Side chains at the interface of a minibinder and a Bacillales phage protein

The target is a phage protein from Bacillales, or possibly one domain of it: MTQYIYIASPKELSTGSFGLNPVSSEQPNVFETELDFAHLSFEDNYDPKSKSRFSYSPHFSFEFQVACSFNFLHLKNGLKGNATDDKCMALLYSYIDEALKSNGFVDYFTCWNGEEELLITNKRSIQWADIKTSYDLVLADREFWEITL

The starting binder has 79 residues: PKIRPMTESQREAMEQRHDVRQMMFGVYRVYQEHQQRKAANPGTAVGRESAAILAELKEVLEVLEEMLEAIDEQDAADN

Structure prediction before any mutation:
């Protein structure tokens, strides 16, 4: 059962894999360690066959959305993560930071696969300046943040 | 705006990509372990065993990469 992170915005969002550290640019699919392979992969809501966007959740109103499978629920309430958790949380922080600098606003939501329609457990308005560390981004299950710069 | 919901085919492809990436993550964990074991045991049966395991893991990674490509091709064709 997969936990997804969803981000939605009024403007385009970056996609692809973030954090891959291959042994060389000539061997981009070769990694020396688990930590070098640790990454976040964001895919968007664009369907190339229909040339249109779909929505991951009825909770979103913005056109541009991305999904990333990443389970950080075990980190809730300040529990310590391992090195992979540290890397992935830093990558998530960087992703949201760049999205906010470009777009000014994002919706930020997490849920289990298949639960995208279930009621939001806690909805908050967050100013980005109030996020001090990457681990501040850890959501509870089906928690929804409206983040502004 | 009125944006249609994600289809079951789109959901399935998204889940399949996740599953393959999780398998790759597990393989790289074991790969790192055997690289270290091989380096610590040069010229021994233990080191040769780890070298053989590394070769097998490399082949597994190639199959997983092919599976990611196949999922993307099927997803594009289905949607």

The binder's first helix lies across target strand residues Tyr4 and Ser69 and reaches a patch around Phe31, Glu34 and Phe37. Its opening loop runs beside the target loop bearing Asp47, Phe54 and Tyr56. All structures and binding effects here are computed, and only experiments could confirm them. Substitutions always refer to the binder, and each variant is compared with the working design, the best so far.

How does a design with P1S, E15Q and M24Y fare? It is predicted to bind worse. In the first helix, Gln15 hydrogen-bonds to target Thr2 and Asn113 but gives up glutamate's bond and packing with Tyr4. That loss may outweigh binder Tyr24's new bond to the target's Asn29 backbone.

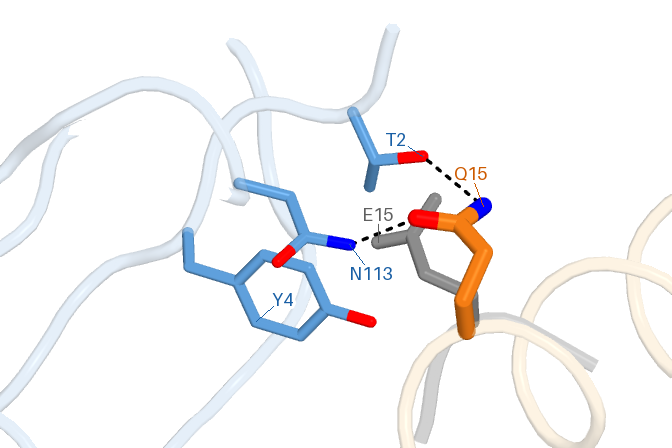
E15Q is shown with the old side chain gray, the new one orange, and target Thr2, Tyr4 and Asn113 blue. Throughout, dashed lines are the polar contacts of just the one model drawn; the text follows the consensus of the predictions, so the two can differ.

What follows from M14V and Q32H? The design comes out far behind in the prediction. Binder Met14 ordinarily rests against target Tyr4 and Tyr56, and binder Gln32 against Thr33. The variant cannot be placed reliably, so its own contacts are unknown.

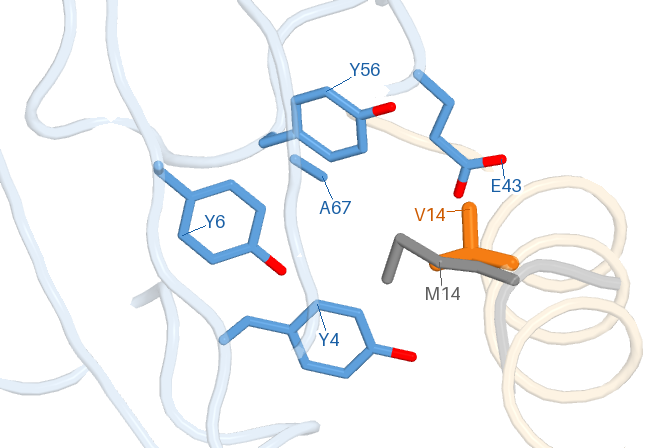
M14V among target Tyr4, Tyr6 and Tyr56.

What about M6T, M24V and F25N? Predicted binding is much worse, with no dependable arrangement of the complex. The original side chains cover aromatic target residues, Met6 meeting Phe54 and Tyr56 and the other two meeting Phe37, so lost nonpolar packing is a plausible cause.

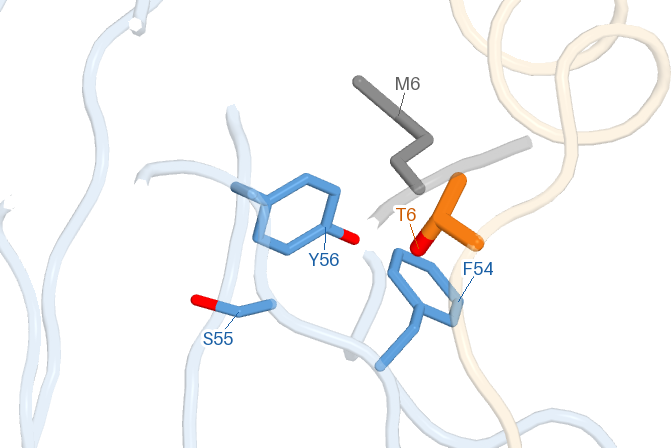
M6T, overlaid on the earlier pose, beside target Phe54, Ser55 and Tyr56.

How do M14N and M24F compare? They fall far behind in the prediction, and the binder's placement is again uncertain. Short, polar asparagine probably cannot replace methionine against target Tyr4 and Tyr56, though binder Phe24 may also contribute.

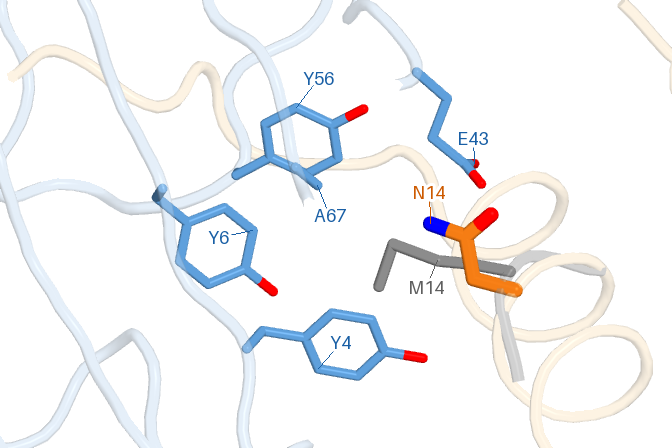
M14N, overlaid on the earlier pose, near target Tyr4 and Tyr56.

What happens with R4I, Q10D and A77S? The design is predicted to bind worse. Ile4 keeps the binder loop's backbone bond to target Ser55 but lacks arginine's salt bridge to Asp47. Binder Asp10 brings a negative charge near that same aspartate, suggesting repulsion.

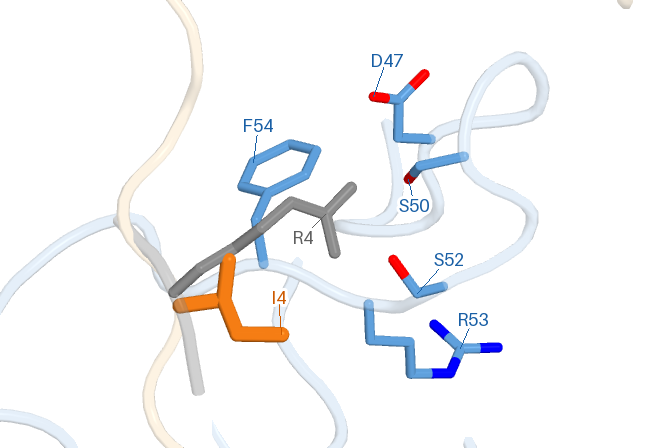
R4I beside target Asp47, Ser50, Ser52 and Phe54.

Where do R17H and Y28W leave the design? It is far behind in the prediction. Binder His17 offers target Glu43 a hydrogen bond in place of a salt bridge, while bulky Trp28 bonds to the backbone of target Phe31 instead of Asn29. Either change could be costly.

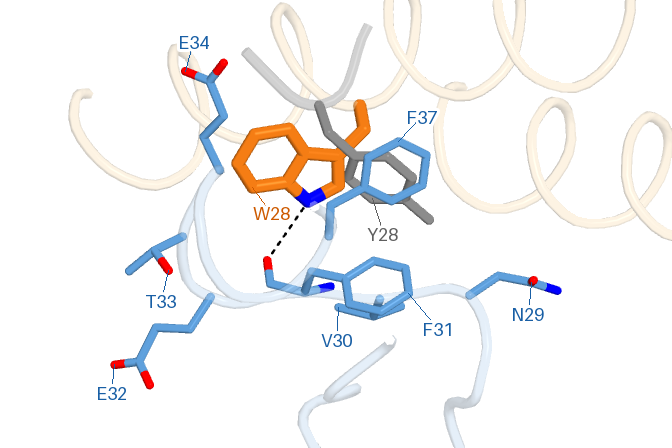
Y28W with target Asn29, Phe31, Thr33 and Phe37.

What is the effect of H18Y and Q32R? Predicted binding is worse. Binder Tyr18 still touches target Thr2 and Ser69 but lacks histidine's hydrogen bond to the serine. Binder Arg32 finds no lasting partner, whereas glutamate bonds to the target's Glu34 backbone.

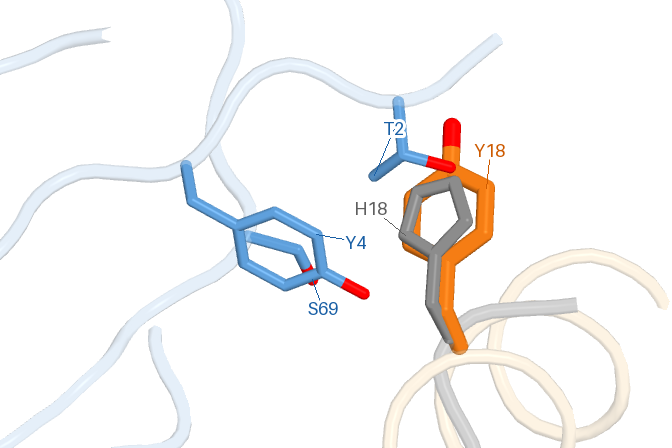
H18Y near target Thr2, Tyr4 and Ser69.

How does R4G with N79V turn out? It is about level in the prediction, and the working design stays. Glycine retains the backbone bond to target Ser55 without any of arginine's side-chain contacts, which suggests those are dispensable here.

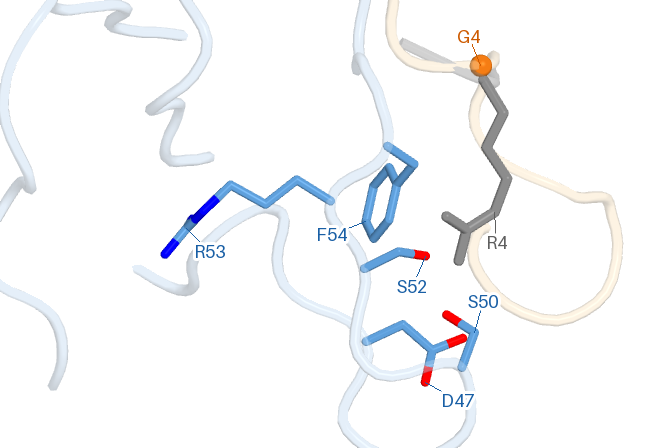
R4G alongside target Asp47, Ser52 and Phe54.

What do R17L, F25A and Y28F do? The design is predicted to bind much worse and has no trustworthy placement. Leucine cannot form the salt bridge to target Glu43, alanine offers Phe37 little surface, and phenylalanine lacks a hydroxyl for Asn29. Any of these might matter.

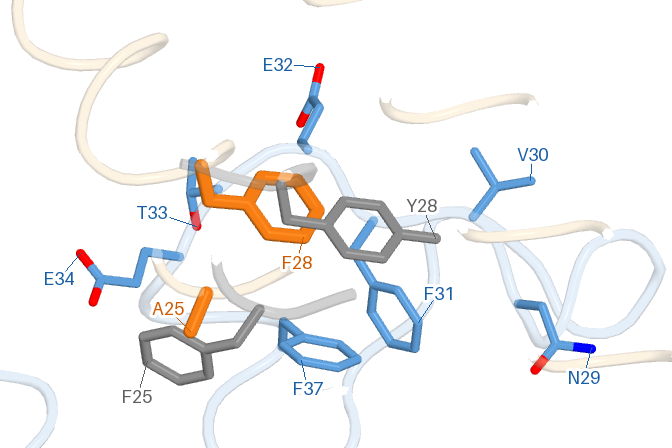
Y28F and F25A with target Asn29, Phe31 and Phe37.

What comes of M6T and R11S? The design comes out behind in the prediction and sits differently on the target. Binder Thr6 leaves target Phe54 and Tyr56 for Tyr4, Tyr6 and Glu116. Binder Ser11 bonds to target Thr2, replacing arginine's links to Asn113 and Glu116. The original pair may help orient the binder.

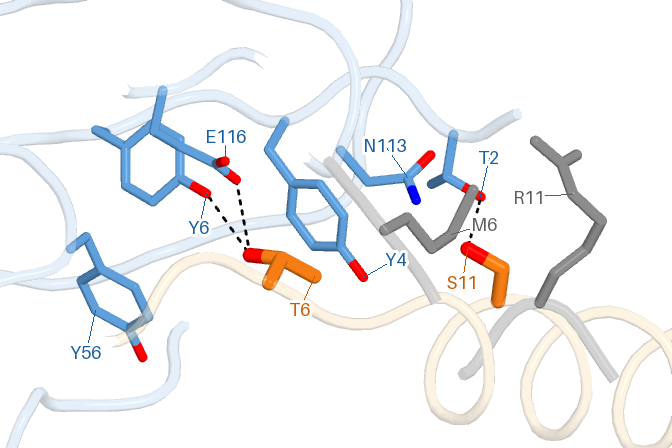
M6T and R11S near target Thr2, Tyr6 and Glu116, with the old binder overlaid on the new pose.

How do F25V and K58L fare? They come out far ahead in the prediction and enter the working design. Binder Val25 keeps only Phe37 of phenylalanine's target partners, and Leu58, in the second helix, grazes target Val30. Binder Tyr28 and Tyr31 now settle against target Asn29 and Val30, respectively. A smaller residue at 25 may allow this fit, but neither substitution is tested alone.

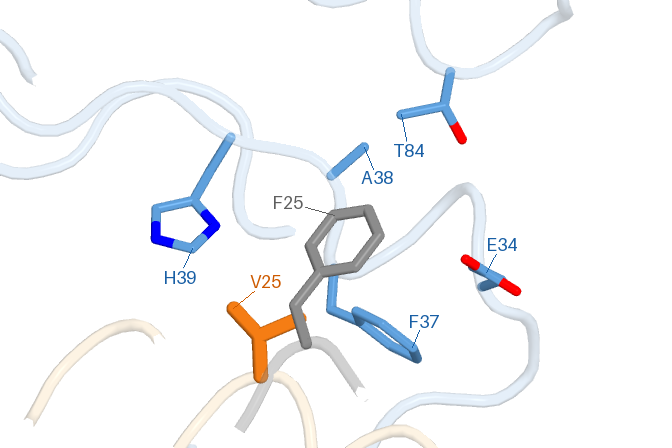
F25V beside target Glu34, Phe37 and Ala38.

What about R11Y, R21N and L61P? Predicted binding is much worse. Replacing the arginines removes salt bridges to target Glu116 and Glu43, and new hydrogen bonds apparently do not compensate. Proline loses leucine's contact with target Asn29 and may distort the second helix.

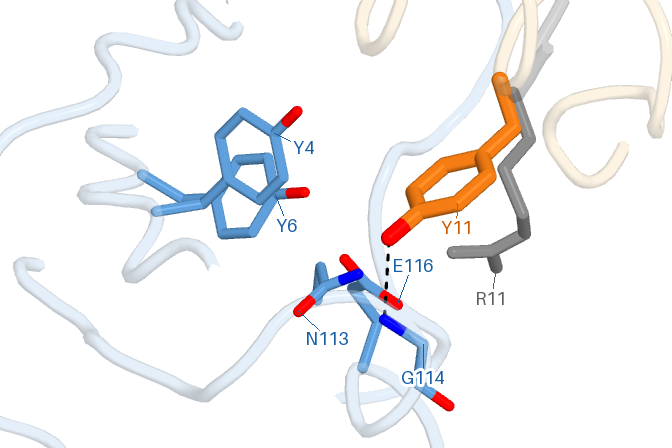
R11Y among target Tyr4, Asn113, Gly114 and Glu116.

Where do Y28V and L61S land? Predicted binding is essentially unchanged, and neither is kept. Binder Val28 loses the hydrogen bond to target Asn29 but still meets Phe31 and Phe37, so nonpolar contact may suffice in this setting.

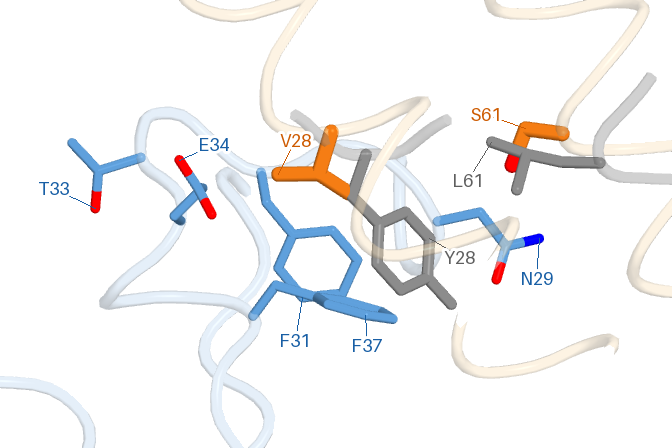
Y28V and L61S near target Asn29, Phe31 and Phe37.

What results from Q10R, M24N and E65T? The design roughly ties in the prediction and is set aside. Binder Arg10 adds a salt bridge to target Asp47 and bonds to the nearby backbone. Meanwhile, binder positions 65 and 6 lose hydrogen bonds to target Asn29 and Ser55, so gains and losses may cancel.

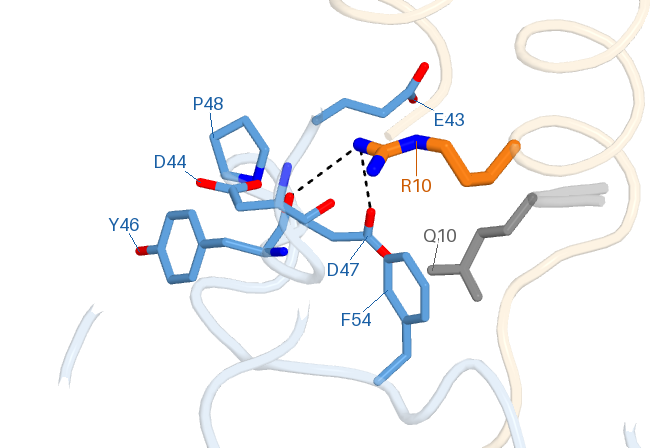
Q10R with target Asp44, Tyr46, Asp47 and Phe54.

How does a design with I3S, M14L and Y28F compare? It is predicted to bind much worse. Branched Leu14 keeps the binder's contact with target Tyr4 but misses Tyr56. Binder Phe28 loses target Asn29, and binder Ser3 loses Glu63. Methionine's flexible reach may be important, though it is not isolated here.

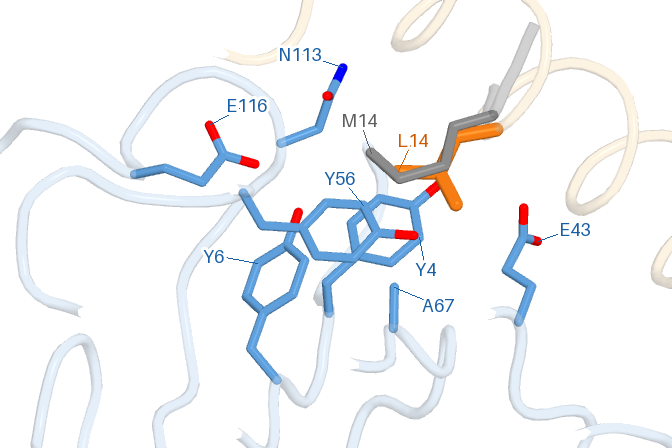
M14L among target Tyr4, Glu43 and Tyr56.

What follows from Y31L and A77E? The prediction is about even, leaving the working design as it is. Leucine takes over tyrosine's packing against target Val30, and glutamate, like alanine, only brushes target Lys49.

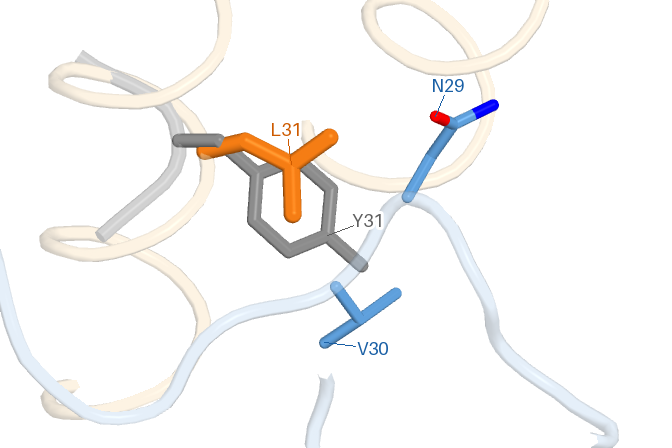
Y31L beside target Asn29 and Val30.

What happens with I3Y, R4W and R29F? The design comes out far behind in the prediction. Binder Phe29 forfeits arginine's salt bridge to target Glu34 and its packing against Phe37. In the binder's loop, Tyr3 leaves target Phe54 and Ser55, although Trp4 preserves the backbone bond. Both ends of the interface may suffer.

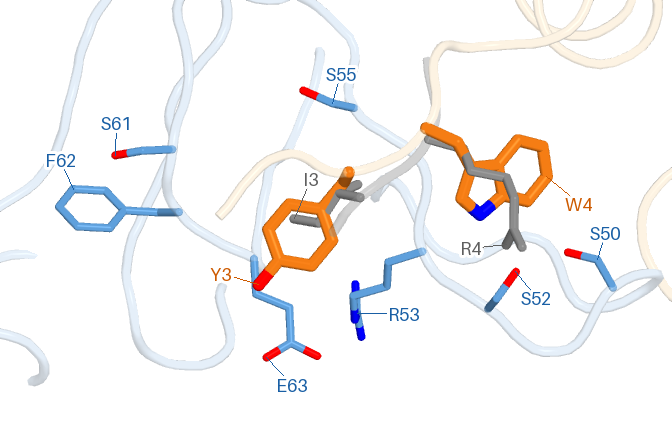
I3Y and R4W near target Ser55, Phe62 and Glu63.

What is the effect of K2P, Q10R and Y31M? The design is predicted to bind better and becomes the working design. Binder Arg10 retains glutamine's contact with target Phe54 while adding a salt bridge to Asp47 and a bond to the Tyr46 backbone. Binder Pro2 and Met31 make little or no target contact. Arginine is thus a plausible contributor, though its earlier tie suggests that the accompanying substitutions matter.

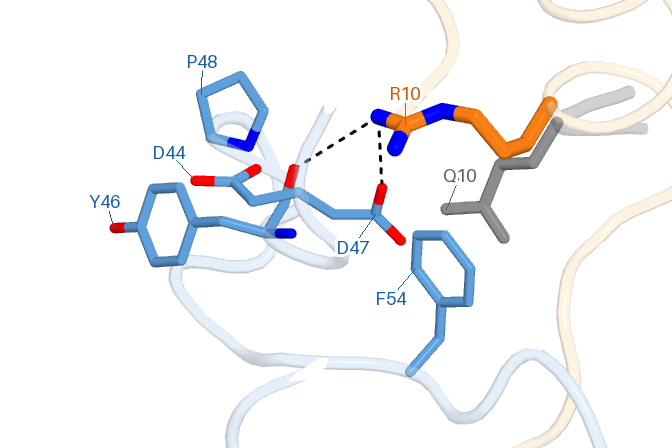
Q10R beside target Tyr46, Asp47 and Phe54.

How do M6F, R10M and Y28Q turn out? They come out behind in the prediction. Binder Phe6 and Gln28 preserve much of the earlier packing, but Met10 merely rests against target Asp47 and Phe54. Losing arginine's salt bridge and hydrogen bond may explain the decline.

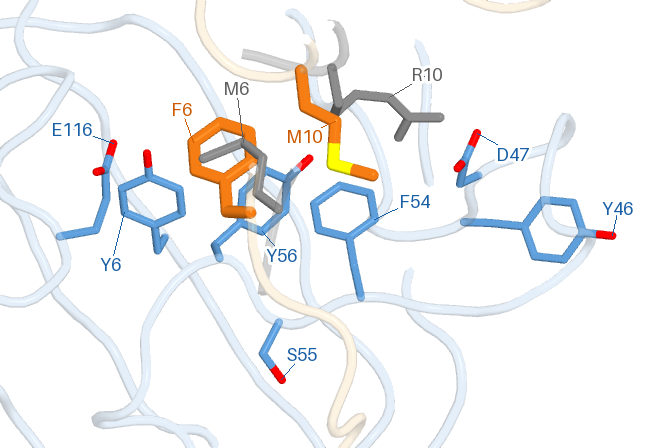
M6F and R10M with target Asp47, Phe54 and Tyr56.

The best design overall carries K2P, Q10R, F25V, Y31M and K58L, and is predicted to bind much better than the start: PPIRPMTESRREAMEQRHDVRQMMVGVYRVMQEHQQRKAANPGTAVGRESAAILAELLEVLEVLEEMLEAIDEQDAADN

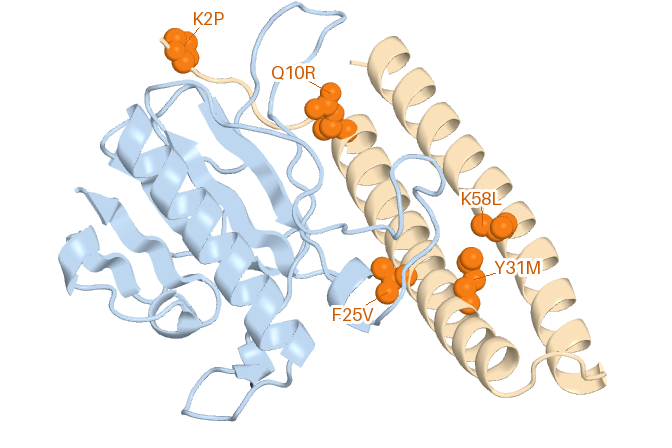
The final complex has the target in pale blue and the binder in pale orange, with side chains that differ from the start as orange spheres.

Because the substitutions come in groups, the preferences of individual positions remain inferences. The predictions favor well-fitted nonpolar side chains on the target's aromatic patches: binder Met6 against Phe54 and Tyr56, binder Met14 against Tyr4 and Tyr56, and a compact binder Val25, introduced with Leu58, against Phe37. They also favor arginines at binder positions 10, 11, 17 and 29, facing target Asp47, Glu116, Glu43 and Glu34, respectively. Binder Glu15 and His18 add hydrogen bonds to the target's strands.

Binder position 28 suits tyrosine and can accept valine, whereas designs with tryptophan, phenylalanine or glutamine there fall behind. Position 31 is permissive, and position 4 can manage with its backbone bond alone. The predictions argue against shortening or branching binder Met14, placing an acid beside target Asp47, removing the first helix's salt bridges, or putting proline inside the second helix.